Student: The target is a DUF4384 domain-containing protein from Phaeodactylibacter: MAPRFLFLFSALLATATAAFAQCKFATDEVDPFDSTRLVTTQPMPVGLLIPSLYETVDGPKIIEEAQVAFSFTESDQDSLEAFFLTIAAPEYSYLKIESGQNVIIAFSDSSAVPLLNFPDQGTFDKNTNMRIYQHTCLVPLDLFYRMSNFGIVGIRIRYKQKKRTIMLTPEQQEALMEAVRCAAEAVGLAPVSP

The starting antibody Fv is: VH: EVQLVQSGAEVKKPGESLKISCKGSGYNFVIFGIAWVRQMPGKGLEWMGMIRLLRGTTRYSPSFQGQVTISADKSITTAYLQWSSLKASDTAMYYCARGSPELKGYLAYWGQGTLVTVSS VL: DIVMTQTPLSSPVTLGQPASISCRSSQSLVDSDGDNRFSWLQQRPGQPPRLLIYKASNRVSGVPDRFSGSGAGTDFTLKISRVEAEDVGVYYCMQNVNGTRTFGGGTKVEIK

Predicted starting complex, target first:
């Protein structure tokens, strides 16, 4: 577990002075049965507010276009240390998707990179009447460093039937970059290229 | 395409040091650990230990703990197996192996082997 | 340490006949998901080992269907329904249920 200490970067102030923001994690726990460690950042909204299919007397219930989290997992059983980008995406209908390079990340420098995605098949959520898909995307080390240094401006999910493109606001871009940097700190990695 | 390419065969004398390498290529190399496996002439496979390159985490078989050093340089996607003082009984074929995203911790990819011969 | 015990040590087989190899672990290899963390490897003469079977019964892509794995918990079997000349080699079981790995001692399959 990474220490939750604050750091001083100025030689004049040669004290352990805090970073401006302390990282917050939704999960940092070890499975008691198989010793798998999972560190997951707080889920954050990306994209716009959209109407769900759940009708109220005041109109449709409003939901977030998607939520994302960045996570690290460690397993001796699987001989694995990996970063994942997890996307929770409500959809209005059933959409078919299989494992593959069907999630594309667009960066602020106009480049785009596909991620290997291990999606679920979507679960109906009665609180929104939407089908919620969980996409678990493997983030290789070189892309992890890139995500810590460049803003992600868009995320595209390629279902068999359609493409879902989620554009991030500047505030969302910065928040996701900070989440990636927080995960790096928690696992003892500098957010610089290898 | 994933490949594990090992350094070439070595002929050494007892007491000499040696460091052999296993260079990975392909996407996701640093996510899965690199295992080292010994095969003495005419004998079976022995798991020596492994390293995960991301954070340098090592695990050793009890039989090899303290007998060898497993290390890595993630900037060049390379794992190492190292002896400070070779013995004749270290004469063997040494393989590296790793998993994959689809096969996880199962040893899906194997290097070609490095033959180490230690004789006076 | 989990001990893996293979039998037989040698399995001479007439070409086209079945072969059966057993492996027993000193403790259960079932993980928290109910999967058996057990695999079979093949080593042909002069070659590196090759993964054949994972999760006790799943063939790796490209492995012929004459190879089948079965078993659970502590007792596992590899069967070759009709041995071919290319199947000559040594077969190893392996566990990966924790942070260390262990191999069985190997079973040599050869043509009589």
């Amino acid at each position: 577990m990474a220490p939750r200490f604050l750091f001083l970067f100025s030689a004049l102030l040669a004290t352990a002075t805090a970073a401006f923001a302390q990282c917050k994690f939704a999960t940092d726990e070890v499975d008691p049965f198989d010793s798998t460690r999972l560190v997951t950042t707080q889920p954050m909204p990306v994209g716009l507010l959209i109407p769900s299919l759940y009708e109220t007397v005041d109109g449709p219930k409003i939901i977030e276009e998607a939520q994302v989290a960045f996570s690290f997992t460690e397993s001796d059983q699987d001989s694995l240390e990996a970063f994942f980008l997890t996307i929770a995406a409500p959809e209005y209908s059933y959409l078919k998707i299989e494992s593959g390079q069907n999630v594309i990340i667009a960066f602020s420098d106009s480049s785009a990179v596909p991620l290997l995605n291990f999606p679920d098949q979507g679960t109906f959520d009665k609180n929104t009447n939407m089908r919620i898909y969980q996409h678990t995307c493997l983030v290789p080390l070189d892309l992890f460093y890139r995500m810590s240094n460049f803003g992600i401006v868009g995320i595209r999910i390629r279902y068999k039937q359609k493409k879902r493109t989620i554009m991030l606001t500047p505030e969302q871009q910065e928040a996701l970059m900070e989440a990636v940097r927080c995960a790096a700190e928690a696992v003892g990695l500098a957010p610089v290229s290898p | 395409e994933v490949q594990l390419v090992q350094s070439g065969a070595e002929v050494k004398k007892p007491g000499e040091s040696l460091k052999i390498s296993c260079k990975g290529s392909g996407y996701n190399f640093v996510i899965f650990g690199i295992a080292w496996v010994r095969q003495m002439p005419g004998k079976g496979l022995e798991w020596m230990g492994m390293i995960r390159l991301l954070r340098g985490t090592t695990r050793y078989s009890p039989s090899f703990q303290g007998q060898v050093t497993i290390s890595a340089d993630k900037s060049i996607t390379t794992a190492y197996l190292q002896w400070s003082s070779l013995k004749a009984s270290d004469t063997a074929m040494y393989y590296c192996a790793r998993g994959s995203p689809e096969l996880k911790g199962y040893l899906a990819y194997w290097g070609q082997g490095t033959l180490v011969t230690v004789s006076s | 340490d989990i001990v893996m015990t293979q039998t037989p040590l040698s399995s001479p087989v007439t070409l086209g006949q079945p072969a059966s190899i057993s492996c027993r672990s000193s403790q259960s290899l079932v993980d928290s998901d109910g999967d058996n963390r057990f695999s079979w490897l093949q080593q042909r003469p002069g070659q590196p080992p090759r993964l054949l079977i994972y999760k006790a019964s799943n063939r790796v892509s490209g492995v012929p269907d004459r190879f089948s794995g079965s078993g659970a918990g502590t007792d596992f079997t590899l069967k070759i329904s009709r041995v071919e000349a290319e199947d000559v080699g040594v077969y190893y079981c392996m566990q990966n249920v924790n942070g260390t790995r262990t191999f069985g001692g190997g079973t040599k399959v050869e043509i009589k």

Tutor: Every structure and outcome discussed here is a computed prediction, not a laboratory measurement.

Student: Numbering each chain sequentially, what do VH N28->I, VH K104->R and VL S32->L do?

Tutor: Predicted affinity falls. In the starting design, VH N28 rests against target L138 and VH K104 against target D78. The variant cannot be placed reliably, so the cause is unclear.

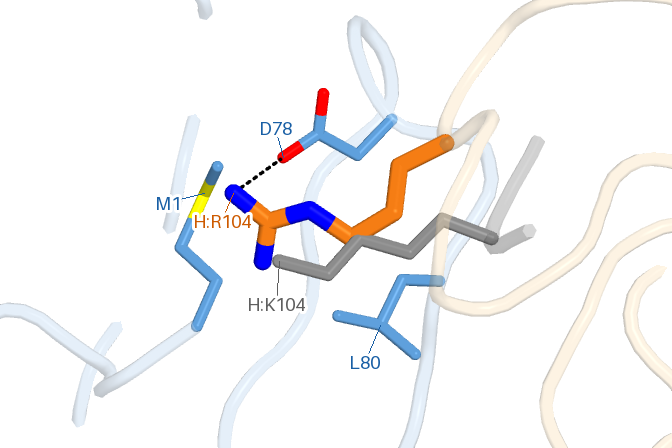
VH K104->R near target D78 and L80, with the old side chain gray, the new one orange and target residues blue. These views use one predicted model apiece and draw its polar contacts as dashes; the text follows the consensus of the predictions, so the two can differ.

Student: What about VH N28->D, V30->T and K104->P?

Tutor: This variant comes out ahead in the prediction and becomes the running best. VH T30 and P104 keep the packing against target L141 and D78, respectively, while VH D28 lets go of target L138. Proline may stiffen CDR-H3, but no replacement can be credited alone.

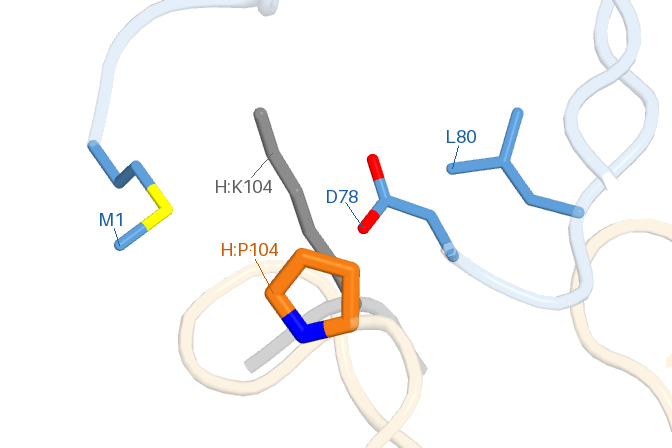
VH K104->P beside target D78 and L80.

Student: And VH F32->W and L54->N with VL N96->S?

Tutor: It is predicted to bind much more weakly. VH F32 normally contacts target L80, and VH L54 sits among target F72, F83, L141 and L189. Polar asparagine probably suits that oily patch poorly, though there is no dependable structure to check.

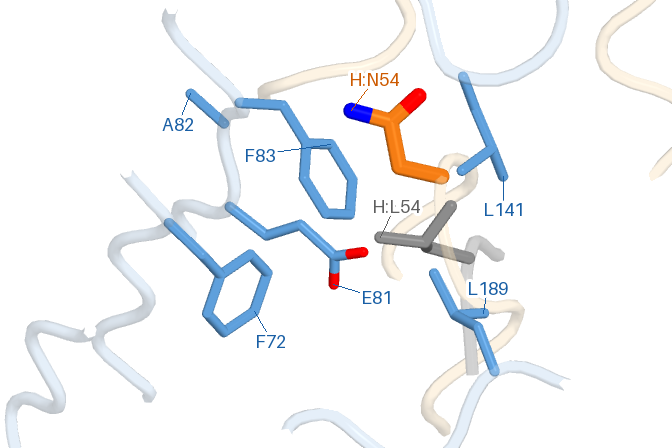
VH L54->N among target F72, F83, L141 and L189.

Student: How do VH G33->Y, R52->K and G99->S fare?

Tutor: Predicted affinity rises, and all three are carried forward. In CDR-H1, VH Y33 keeps glycine's backbone hydrogen bond to target S79, adds packing along target D76 and S79 to E81, and hydrogen-bonds to target D76 and the L80 backbone. VH K52 forms salt bridges with target E74 and D76, where arginine paired with D76 and E81. The ring plausibly takes over the packing arginine supplied.

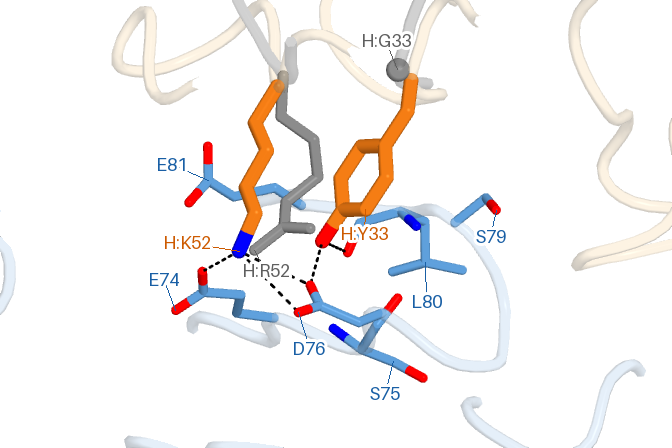
VH R52->K and G33->Y with target E74, D76, S79 and E81.

Student: What happens with VH I31->H, K52->Y and P104->R?

Tutor: The variant falls far behind in the prediction. Its binding geometry is uncertain, but tyrosine cannot reproduce the salt bridges of VH K52, and histidine may fit poorly where VH I31 meets target A82 and L138.

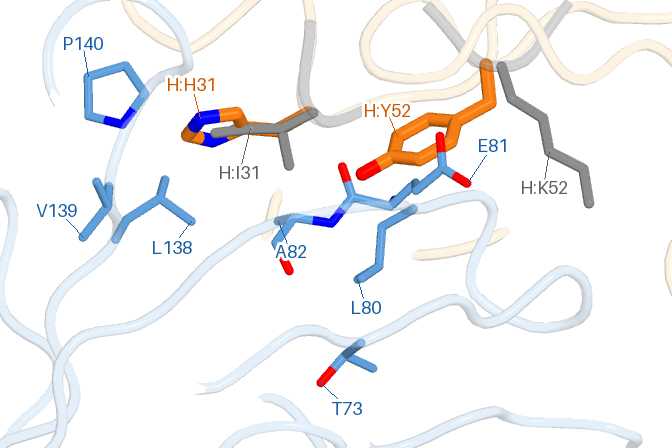
VH I31->H and K52->Y, laid onto the earlier design's pose, near target E81, A82 and L138.

Student: And VH K52->R and R55->K with VL R37->Y?

Tutor: That set is computed to be unfavorable. Each position loses a salt bridge: VH 52 to target E74, VH 55 to target E81, and VL 37 to target D78. VH K55 also lacks arginine's packing against target F72, V187 and L189. Poorer charge pairing with this acidic surface is a likely cause.

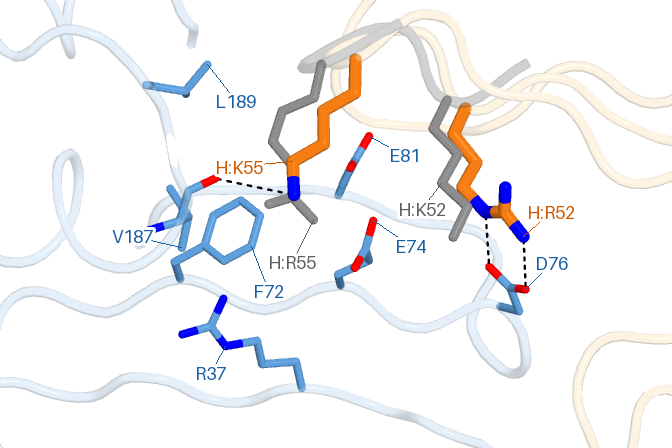
VH R55->K and K52->R with target F72, E74, D76 and E81.

Student: What comes of VH G105->Y with VL S32->L and R37->Q?

Tutor: Predicted affinity drops sharply. VH Y105 contacts target Q77 and D78 but loses glycine's backbone-to-backbone hydrogen bond with D78. The VL R37 salt bridge disappears too, as do the hydrogen bonds from VL V97 and R101. Added bulk may dislodge this target loop.

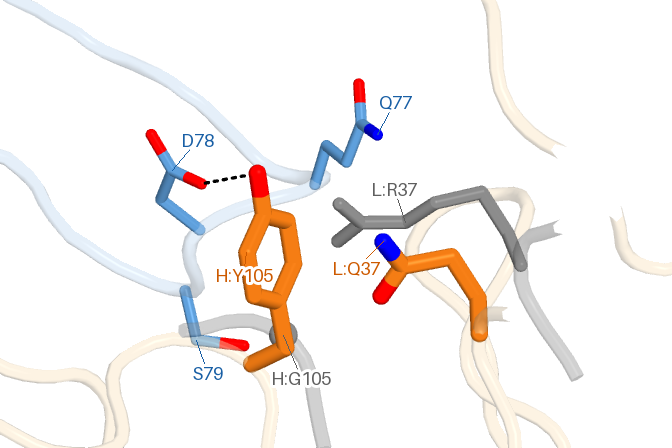
VH G105->Y and VL R37->Q around target Q77, D78 and S79.

Student: How about VH Y33->M, K52->R and P104->K?

Tutor: Much weaker binding is predicted. VH M33 retains the backbone bond to target S79, but loses tyrosine's hydrogen bonds to target D76 and L80 and some packing. The other replacements restore starting residues, so methionine may not be solely responsible.

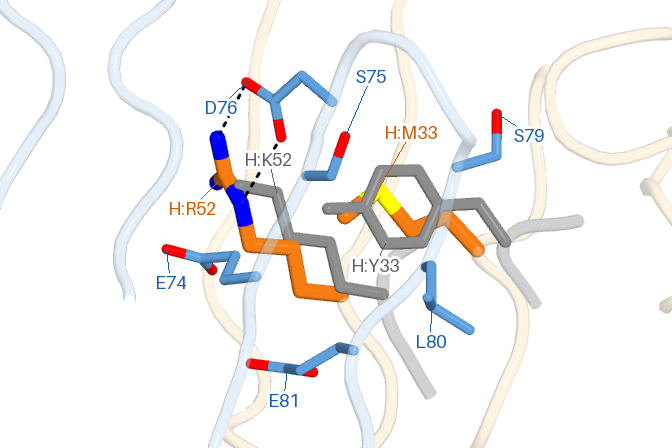
VH Y33->M and K52->R beside target E74, D76, S79 and L80.

Student: What do VH Y27->M and R59->N with VL V97->T do?

Tutor: Predicted affinity is essentially unchanged, so the running best stays. VH M27 trades target L116 and L138 for L143 while keeping P140. The VH R59 salt bridge to target D76 and the VL V97 hydrogen bond to target Q77 both vanish, suggesting they are dispensable or compensated.

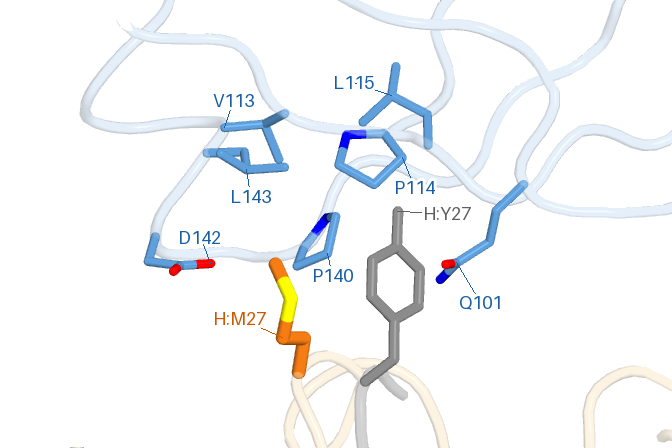
VH Y27->M near target P140, D142 and L143.

Student: And VH I31->W, F32->H and L54->K?

Tutor: They are computed to be strongly unfavorable, and no trustworthy complex emerges. All three original side chains touch hydrophobic target residues. Tryptophan may crowd target A82, while lysine would bring a charge beside target F83 and L141.

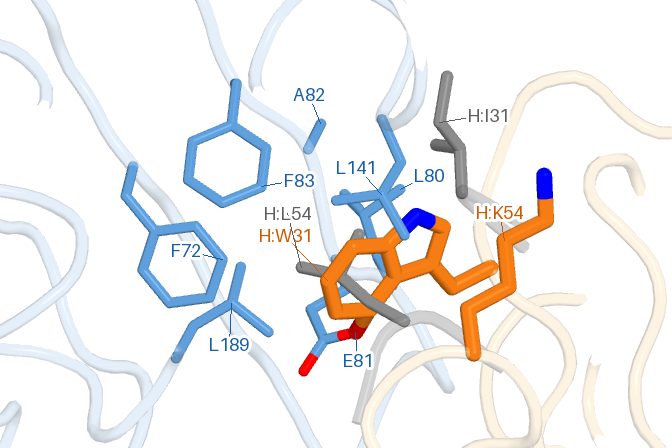
VH I31->W and L54->K among target F72, A82, F83 and L141.

Student: What about VH Y27->V, K52->R and G105->R?

Tutor: This variant comes out far behind in the prediction. Valine cannot make the side-chain hydrogen bonds of VH Y27 to the target backbone at L116 and L138, and VH R105 may crowd target D78. Without a reliable structure, both explanations are tentative.

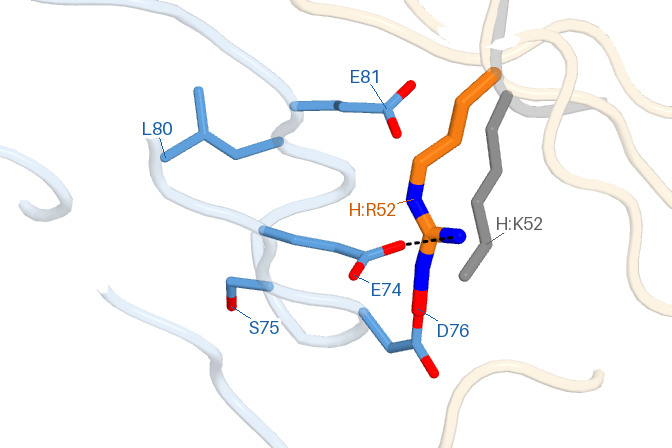
VH K52->R near target E74, D76 and E81.

Student: How do VH I31->L, R55->W and G105->L compare?

Tutor: Predicted affinity falls steeply, and the new contacts are unresolved. Tryptophan lacks the charge that pairs VH R55 with target E74 and E81, and VH L105 may disturb the backbone bond to target D78.

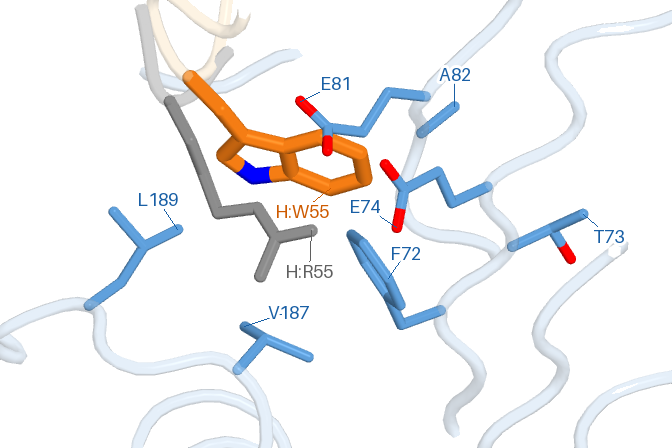
VH R55->W, laid onto the earlier design's pose, near target F72, E74 and E81.

Student: And VH D28->E, I31->V and P101->F?

Tutor: This variant is predicted to bind more tightly and becomes the running best. In CDR-H3, VH P101 touched only target F118, whereas phenylalanine also reaches target L80 and L138. VH V31 preserves isoleucine's contacts, and VH E28 gains target P140 despite the like charge of nearby target D142. Fuller hydrophobic packing plausibly helps, though its effect is not isolated.

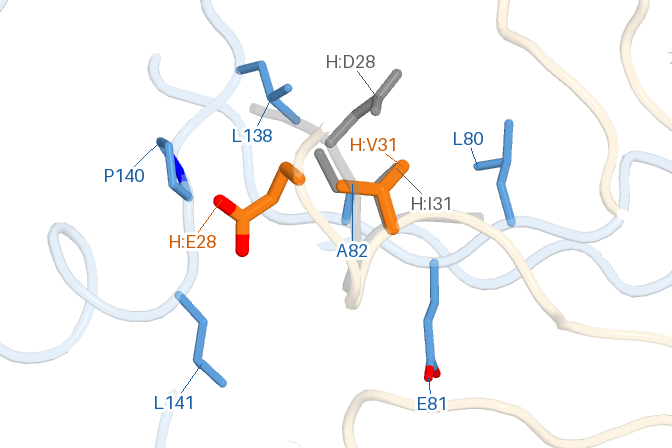
VH I31->V and D28->E beside target A82, L138 and P140.

Student: What follows from VH F32->G and Y33->V with VL N98->S?

Tutor: The prediction is weaker binding. VH G32 only grazes target L80, and VH V33 keeps just the packing against target S79. Backbone bonds from VH 31, VH 33 and VL 98 to target E81, S79 and Q77, respectively, are lost, so the aromatic pair may help position CDR-H1.

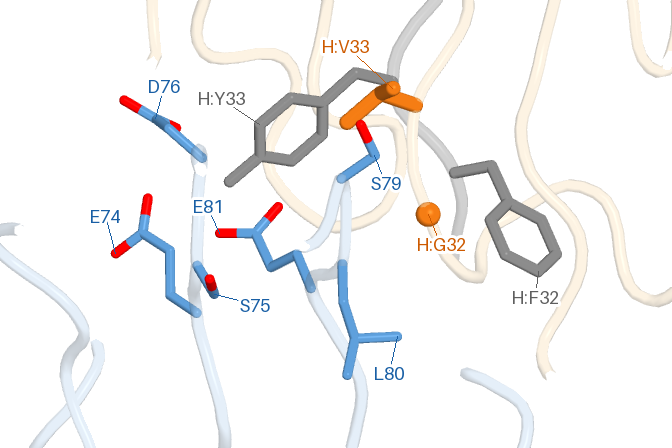
VH Y33->V and F32->G with target D76, S79, L80 and E81.

Student: And VH Y33->H and G105->K with VL D31->Y?

Tutor: The combination is computed to be very unfavorable. VH H33 loses tyrosine's contacts with target S75 and D76. VH K105 gains a salt bridge to target D78, but glycine's backbone bond and the VL R37 salt bridge to that residue both go. The new charge seems to displace existing interactions, and contacts from VL Y31 to target F33 and D34 apparently cannot compensate.

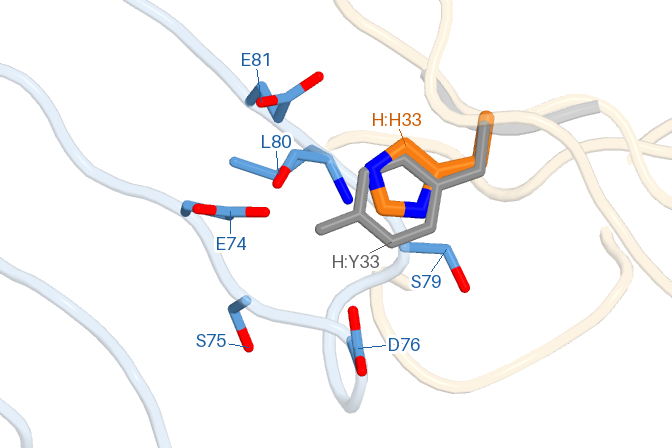
VH Y33->H near target S75, D76, S79 and L80.

Student: Which design is best overall?

Tutor: The one carrying VH N28->E, V30->T, I31->V, G33->Y, R52->K, G99->S, P101->F and K104->P, with VL unchanged. It is predicted to bind much more tightly than the start, with a confidently modelled interface: VH: EVQLVQSGAEVKKPGESLKISCKGSGYEFTVFYIAWVRQMPGKGLEWMGMIKLLRGTTRYSPSFQGQVTISADKSITTAYLQWSSLKASDTAMYYCARSSFELPGYLAYWGQGTLVTVSS VL: DIVMTQTPLSSPVTLGQPASISCRSSQSLVDSDGDNRFSWLQQRPGQPPRLLIYKASNRVSGVPDRFSGSGAGTDFTLKISRVEAEDVGVYYCMQNVNGTRTFGGGTKVEIK

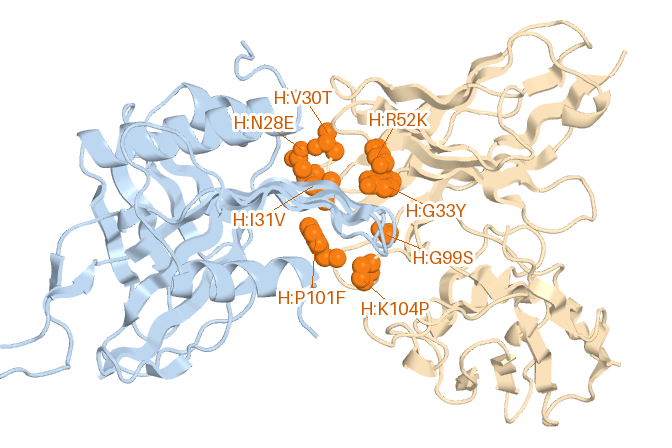
The final complex, with the target pale blue, the binder pale orange and side chains that differ from the start as orange spheres.

Student: So what does this target want from a binder?

Tutor: The predictions favor a grip on the acidic target stretch from E74 to E81. VH K52, VH R55 and VL R37 supply positive charges, VH Y33 adds a hydrogen-bonding aromatic ring, and VH V31, Y33 and G105 pair with the target backbone. Around this, they favor hydrophobic side chains: valine or isoleucine at VH 31, phenylalanines at VH 32 and 101 against target L80, and leucine at VH 54 against target F72, F83, L141 and L189.

They disfavor bulk at VH 105, polar residues at VH 54, large rings at VH 31, replacing VH F32 or Y33, and giving up the salt bridges of VH 52, VH 55 or VL 37. Because the replacements always come in groups, each of these preferences is an inference.